# Nanobody mutants against a bacterial DUF3052 domain-containing protein

Target sequence: MAKNVGYAKRSLIDKLGLKSGHRACFHGAPDDYESTLGVLPEEVTVVRQLRGEFDFIQFFTDRRAVLGKRLPALKKALKKDGMLWVSWPKKASGVPTDVTEDVVRETALGNGLVDVKVAAVDDVWSGLKLVYRKRDR

Starting nanobody, numbered sequentially along the chain: EVQLVESGGGLVQPGGSLRLSCVGSGRDFSTSIVGWYRQAPGQEPEFLARITVVGETYYADSVKGRFTISRDLAKSTVYLQMDYLKPEDTAVYYCNALILGRFSKAWGQGTQVTVSS

Computed backbone of the complex, before any changes:
Amino acid sequence: MAKNVGYAKRSLIDKLGLKSGHRACFHGAPDDYESTLGVLPEEVTVVRQLRGEFDFIQFFTDRRAVLGKRLPALKKALKKDGMLWVSWPKKASGVPTDVTEDVVRETALGNGLVDVKVAAVDDVWSGLKLVYRKRDR
Amino acid sequence: EVQLVESGGGLVQPGGSLRLSCVGSGRDFSTSIVGWYRQAPGQEPEFLARITVVGETYYADSVKGRFTISRDLAKSTVYLQMDYLKPEDTAVYYCNALILGRFSKAWGQGTQVTVSS
Repeated sequence: MAKNVGYAKRSLIDKLGLKSGHRACFHGAPDDYESTLGVLPEEVTVVRQLRGEFDFIQFFTDRRAVLGKRLPALKKALKKDGMLWVSWPKKASGVPTDVTEDVVRETALGNGLVDVKVAAVDDVWSGLKLVYRKRDR
Repeated sequence: EVQLVESGGGLVQPGGSLRLSCVGSGRDFSTSIVGWYRQAPGQEPEFLARITVVGETYYADSVKGRFTISRDLAKSTVYLQMDYLKPEDTAVYYCNALILGRFSKAWGQGTQVTVSS
């Protein structure tokens, strides 16, 4: 996506559902991702290490093996009412990847998470929003 | 590190053509994925075209058939040839380089394209 010009930053935050008071982790994110997000909602705490439990996690990967290995720890770090976005490169990005929406969905279901929303994060990254099943909360 | 300098913008009549240049510096430029984007006042930023390290190209539907991205590795330059320009193409045009591995981006400063009678 082109450089952020204000409205794009707010639109992305709204699309992702990052809200005031969230404890958040952006794991494996592009180096400039926090700059891309811009000013976060009030009282959001960004923690770089996956320690404790989070309201919001966004995990970036281009490899299905890494996704499979990391997802259990990401789920464990996720609050029961929290959200986990998994992001992978779009086909049109030209970034080599073996991750697809179906791969993310299958991996999530195998770990007891369910998908509730798909979205373009930007022109490079897709995202799938995952949550605990209602019965596991 | 990668730095980018854009050029080639200007004023052009409807139906005309322009060629934008994105000159990159740094070793990582030759192994980066380079894209062109634009933003008009009051509009969301828009992806236009992308070229990979091996020369594969991707285009947004809105410009497919009118815009052509190309790369000259010897000159460390990526071009955007824009044909059949319309007033709706008026915007600031930016290039970027996506550095694989860490997925960091380097951006150019932007160049203005104005399509008007």

All structures and binding outcomes here are computed predictions, not measurements.

## 1. T52G+Y58F

The modeled complex suggests that T52G+Y58F leaves binding about unchanged, so the starting design remains the reference. In the binder's CDR2, Gly52 gives up the threonine's contact with target Gly94, while Phe58 lies against target Ala92 and Gly94 as the tyrosine does. The ring therefore appears to matter more than its hydroxyl.

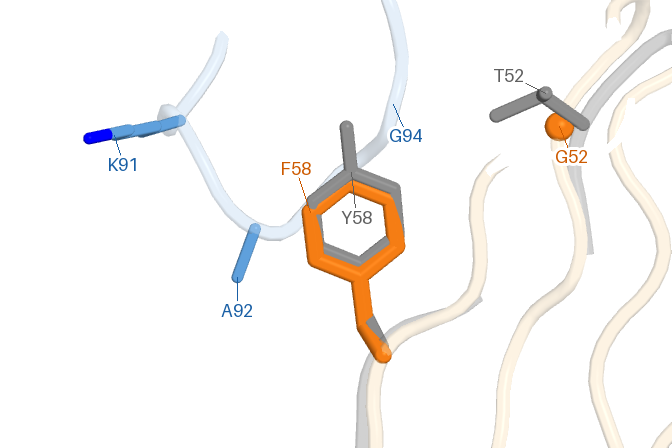
Y58F and T52G beside target Lys91, Ala92 and Gly94, with old side chains gray, new ones orange and target residues blue. Each close-up shows one of several predicted models, with close polar atoms joined by dashes; the description keeps to bonds found in a majority of the models.

## 2. L100Y+F103P

The binder's CDR3 receives L100Y+F103P, and the predicted outcome is a large decline in binding. In the reference, Leu100 meets target Val95, and Phe103 rests against target Pro30, Asp62 and Trp125. The mutant cannot be placed reliably on the target. Loss of the ring at 103, a constrained backbone or crowding at 100 could each be responsible.

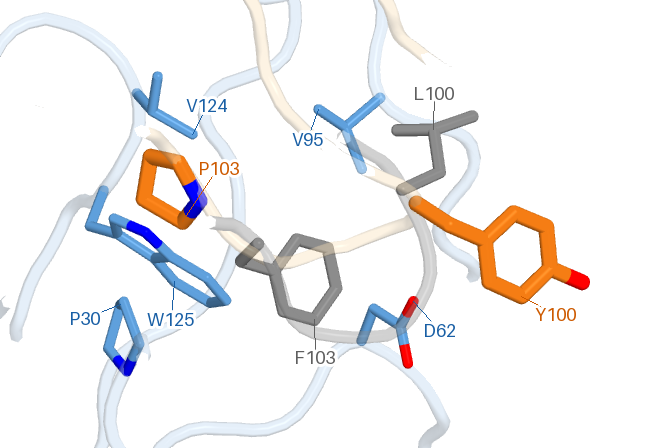
F103P and L100Y with target Pro30, Asp62, Val95, Val124 and Trp125.

## 3. T57A+K105R

Next to the reference, T57A+K105R is predicted to bind better, and it becomes the new reference. In CDR3, Lys105 forms a salt bridge with target Asp122. Arg105 bridges both Asp122 and Asp123, and its backbone hydrogen-bonds to target Asp32. The broad guanidinium group plausibly suits the adjacent carboxylates. Binder Tyr94 also gains contact with target Met1. CDR2 position 57 makes no lasting contact as either residue, though an indirect contribution is possible.

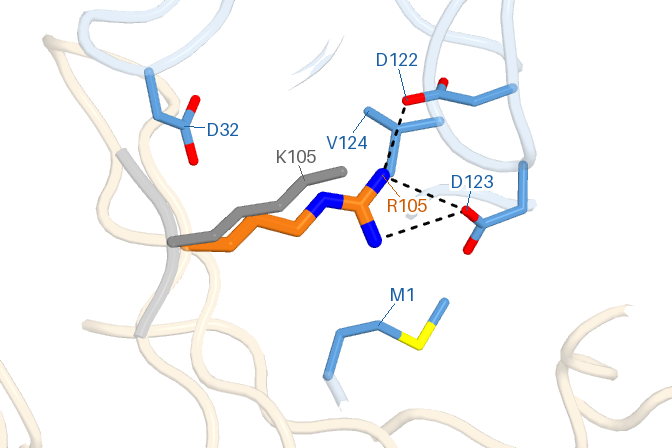
K105R with target Met1, Asp32, Asp122, Asp123 and Val124.

## 4. G101P+S104T

If G101P+S104T is applied to CDR3, binding is expected to rise, and this mutant takes over as the reference. Position 101 stays clear of the target, and Thr104 only grazes target Asp31, which the serine contacts more fully. Between them, however, binder Phe103 now also reaches target Pro89 and Val95. The less flexible residues may hold the loop in a shape that seats this ring better.

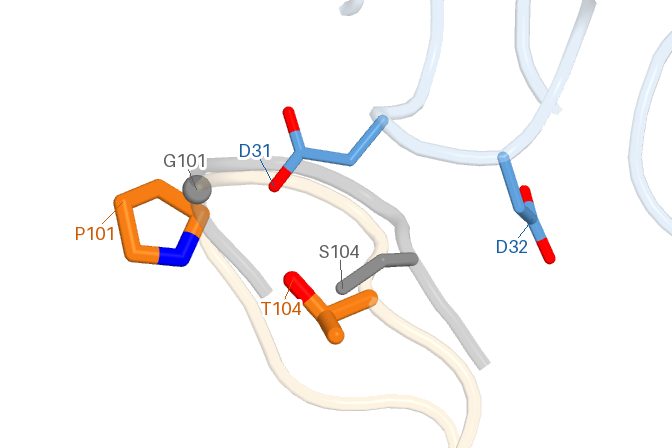
S104T and G101P near target Asp31 and Asp32.

## 5. R50P+Y58D

R50P+Y58D, in CDR2, greatly weakens predicted binding and is dropped. Arg50 hydrogen-bonds to the backbone of target Ala92 and Ser93 and forms a salt bridge with target Asp123. Proline can do neither and merely sits against Ser93. Asp58 only brushes Ala92, where the tyrosine covers Ala92 and Gly94, and binder Thr52 also loses Gly94. Polar anchoring and ring contact disappear together, which probably explains the decline.

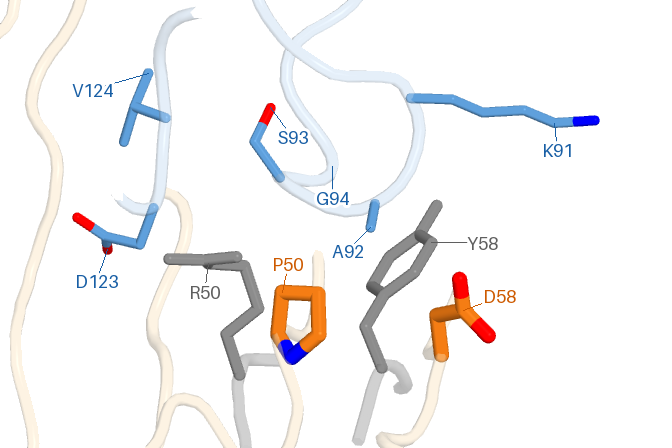
R50P and Y58D with target Lys91 to Gly94, Asp123 and Val124.

## 6. I33S+Y58F

The I33S+Y58F mutant shows sharply reduced binding in the model and is not retained. In CDR1, Ser33 trades the isoleucine's nonpolar contact with target Gly94 and Val95 for a hydrogen bond to the target's Ser93 backbone. In CDR2, Phe58 shifts from target Ala92 and Gly94 to Lys91 and Ala92, and Arg50 loses its bonds to the target backbone. Since Y58F is tolerated in mutant 1, I33S is the likelier cause, although the backgrounds differ.

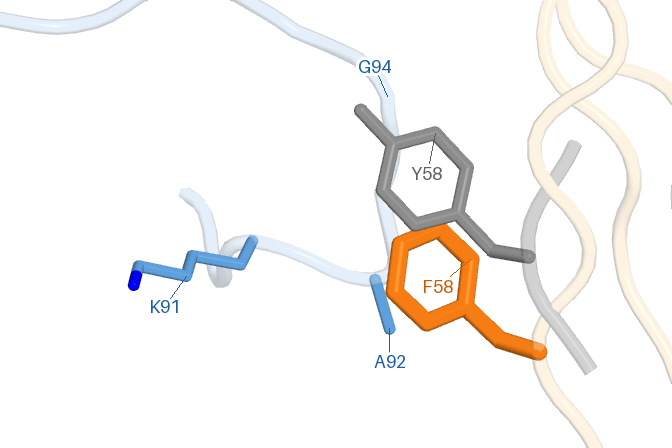
Y58F beside target Lys91, Ala92 and Gly94.

## 7. I33G+L100F

Modeling suggests that I33G+L100F loosens binding severely, so the reference stands. Ile33 of CDR1 and Leu100 of CDR3 both touch target Val95, and Ile33 also meets Gly94. No dependable binding arrangement emerges for the mutant. Removing one aliphatic side chain while enlarging the other may spoil the fit around the valine.

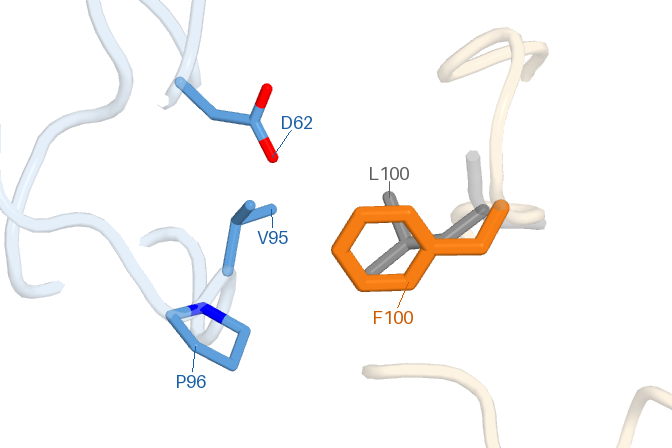
L100F with target Asp62, Val95 and Pro96.

## 8. Y58Q+R105P

With Y58Q+R105P, the computed outcome is a steep decline in binding, and neither mutation is kept. The pair removes the CDR2 ring lying against target Ala92 and Gly94 and the CDR3 charge that pairs with target Asp122 and Asp123. The mutant's placement is too uncertain to assign contacts, and either loss could account for the result.

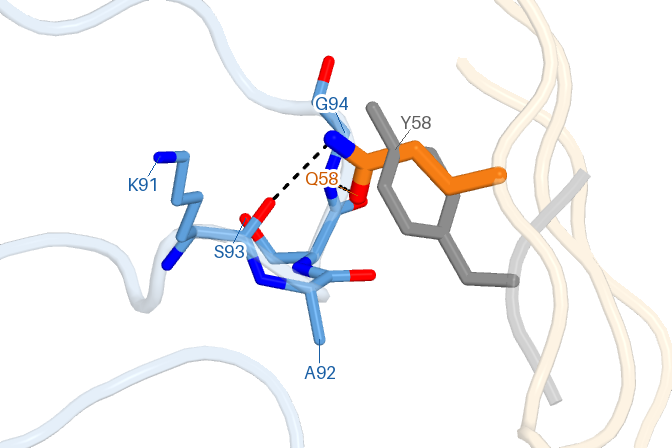
Y58Q beside target Lys91, Ala92, Ser93 and Gly94.

## 9. L100A+R102E

Compared with the reference, L100A+R102E is predicted to bind far worse and is set aside. In CDR3, Ala100 falls short of the leucine's partner, target Val95. Glu102 replaces the arginine's salt bridge to target Asp31 with a likely repulsive charge, and only skims Ala29 to Asp31 and Trp125. Binder Thr104 gains a hydrogen bond to the Asp31 backbone, but Phe103 loses target Pro30 and Pro89, and Arg50 loses its bond to target Ser93.

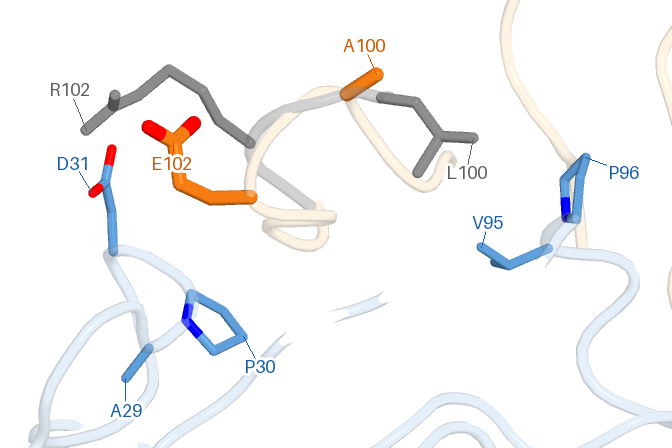
R102E and L100A with target Ala29, Pro30, Asp31, Val95 and Pro96.

## 10. V53P+F103Y

When V53P+F103Y is introduced, predicted binding goes up, making this mutant the reference. In CDR3, Tyr103 keeps the phenylalanine's contacts with target Pro30, Val95 and Trp125, exchanges Pro89 for Val124, and hydrogen-bonds to Asp62. Tyrosine seems well matched to a largely nonpolar site with a carboxylate at its edge. CDR2 position 53 has no persistent target contact before or after, but the proline may contribute through loop shape.

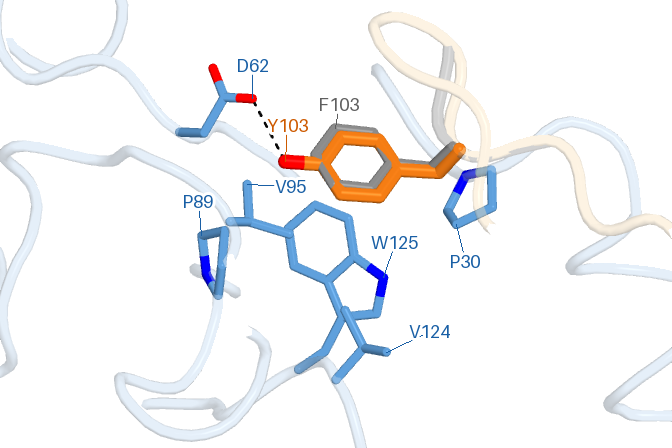
F103Y with target Pro30, Asp62, Pro89, Val95, Val124 and Trp125.

## 11. I33L+L98N

I33L+L98N strongly weakens modeled binding and is discarded. In the reference, Ile33 of CDR1 contacts target Gly94 and Val95, and Leu98 of CDR3 contacts target Val124. The mutant yields no trustworthy complex. A polar amide is probably a poor partner for valine, and leucine's different branching may also fit less well.

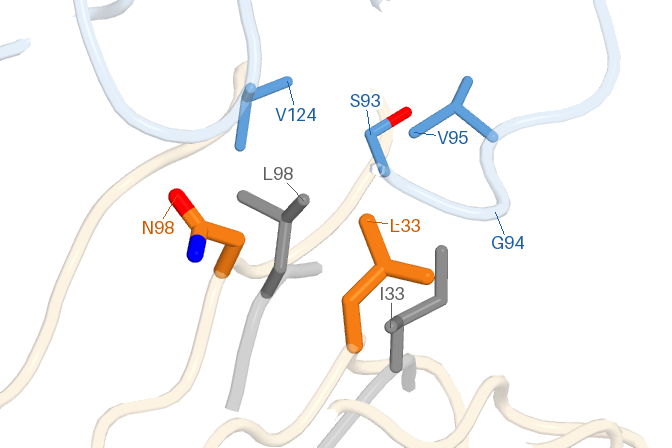
I33L and L98N with target Ser93, Gly94, Val95 and Val124.

## 12. T52S+Y103E

The T52S+Y103E mutant shows much lower predicted binding and is not carried forward. Its position on the target is unresolved. In CDR2, serine trims the threonine that touches target Gly94, a position where even glycine is tolerated in mutant 1. Suspicion thus falls on CDR3 Glu103, which removes the ring from target Pro30, Val95, Val124 and Trp125 and would put a negative charge near Asp62.

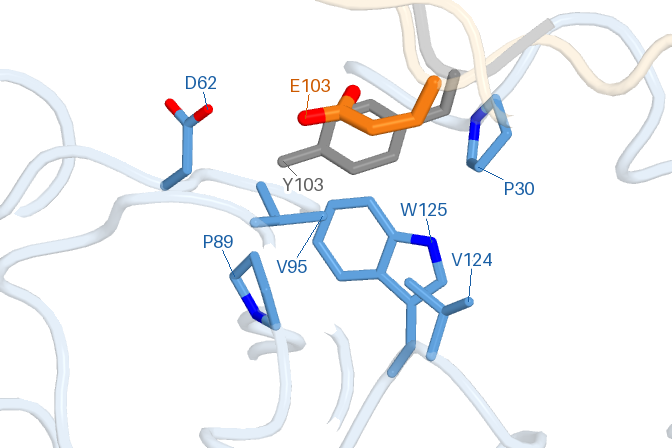
Y103E with target Pro30, Asp62, Pro89, Val95, Val124 and Trp125.

## 13. R102P+T104S

The model indicates that R102P+T104S, in CDR3, loosens binding, so the reference is unchanged. Pro102 still touches target Asp31 but cannot form the arginine's salt bridge. Ser104, like the threonine, makes only glancing contact there, extending to Asp32. Binder Tyr103 loses target Val95 and Val124, suggesting again that its neighbors influence how the ring sits.

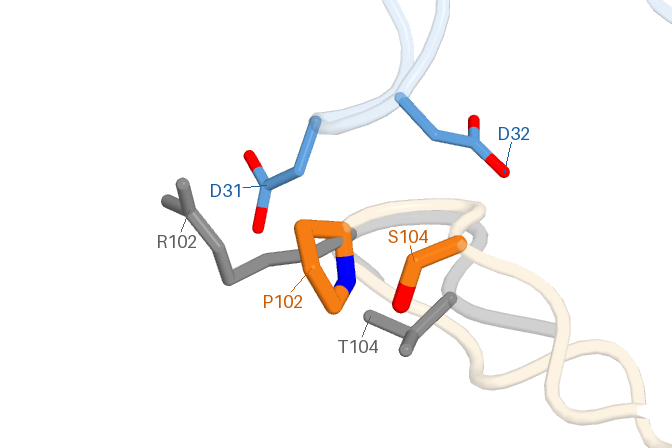
R102P and T104S near target Asp31 and Asp32.

## 14. Y58V+R102K

For Y58V+R102K, the predicted outcome is a decline in binding, and the pair is dropped. In CDR2, the smaller Val58 keeps target Ala92 but loses Gly94. In CDR3, Lys102 still contacts target Asp31, with a hydrogen bond between backbones replacing the arginine's salt bridge. Framework Phe47 also loses target Asp123. Keeping the positive charge does not, in this mutant, preserve the ion pair.

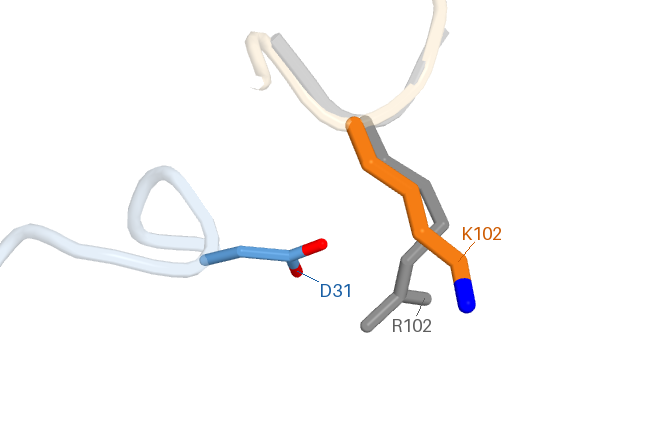
R102K beside target Asp31.

## 15. Y58N+Y103R

Relative to the reference, Y58N+Y103R is expected to bind much worse and is not adopted. CDR3 Arg103 forms a salt bridge with target Asp62, bonds to the Gly28 backbone and keeps Pro30 and Trp125, but loses Val95 and Val124. In CDR2, Asn58 retains only target Ala92, and Thr52 also loses Gly94. Binder Arg105 gains target Asp32, while Arg102 loses its bridge to Asp31. The new polar contacts apparently cannot offset losing both rings.

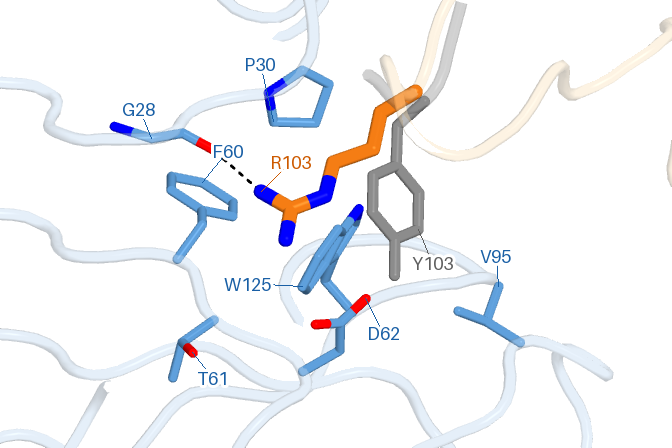
Y103R with target Gly28, Pro30, Phe60, Thr61, Asp62, Val95 and Trp125.

## 16. R50H+R105Y

If R50H+R105Y is applied, computed binding falls steeply, and the reference stays. Both arginines, in CDR2 and CDR3, form salt bridges with target Asp123, and Arg50 also bonds to the target's Ala92 backbone. The shorter, mostly neutral His50 only grazes Ala92, Ser93 and Asp123, while Tyr105 skims target Asp32 and Val124. Binder Arg102 loses its bridge to Asp31, and framework Trp107 moves from target Ala2 to Met1. The lost charge pairing is a likely cause.

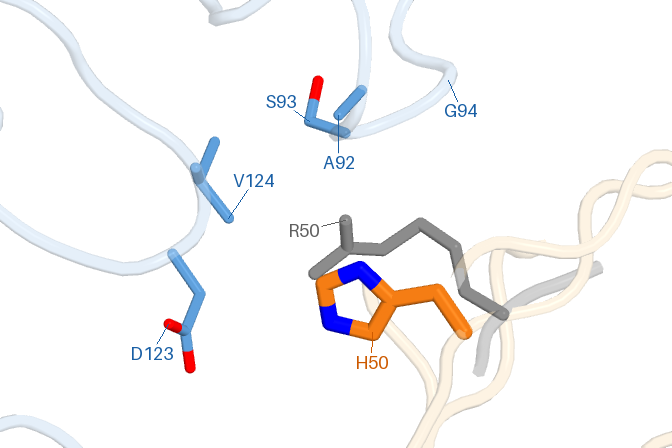
R50H with target Ala92, Ser93, Gly94, Asp123 and Val124.

## Final design and what the predictions favor

The best design is mutant 10, carrying V53P+T57A+G101P+F103Y+S104T+K105R. Its modeled interface is confident, and it is predicted to bind far better than the starting nanobody.

Final sequence: EVQLVESGGGLVQPGGSLRLSCVGSGRDFSTSIVGWYRQAPGQEPEFLARITPVGEAYYADSVKGRFTISRDLAKSTVYLQMDYLKPEDTAVYYCNALILPRYTRAWGQGTQVTVSS

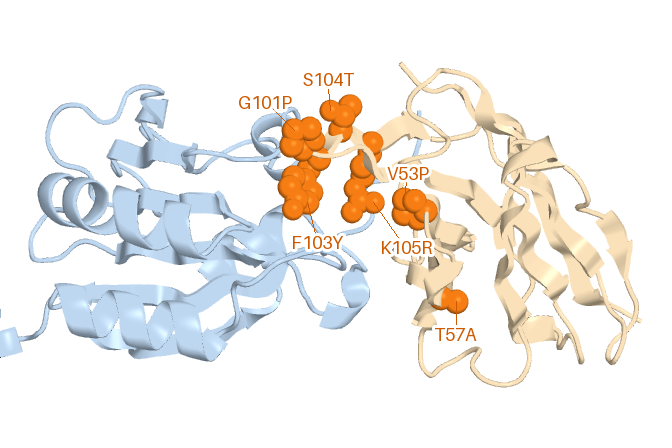
The final complex, with the target pale blue, the binder pale orange and side chains that differ from the start as orange spheres.

Because mutations come in pairs, the preferences at individual positions are inferences. The predictions favor arginines facing the target's acidic loops: binder Arg50 and Arg105 at Asp123, and Arg102 at Asp31. Framework Tyr37 and Phe47 also contact Asp123 but are never varied.

The target's nonpolar surfaces appear to want aliphatic side chains, with binder Ile33 and Leu100 at Val95 and Leu98 at Val124. Aromatic rings are favored at binder position 58, against target Ala92 and Gly94, and at 103, where tyrosine both contacts target Pro30, Val95, Val124 and Trp125 and hydrogen-bonds to Asp62.

Proline accompanies predicted gains at binder positions 53 and 101, which lack direct contacts, but losses wherever it replaces a contacting side chain. The predictions also argue against acidic residues near the target's aspartates, shrinking or reshaping the aliphatic side chains, and trading nonpolar contact for a new polar bond.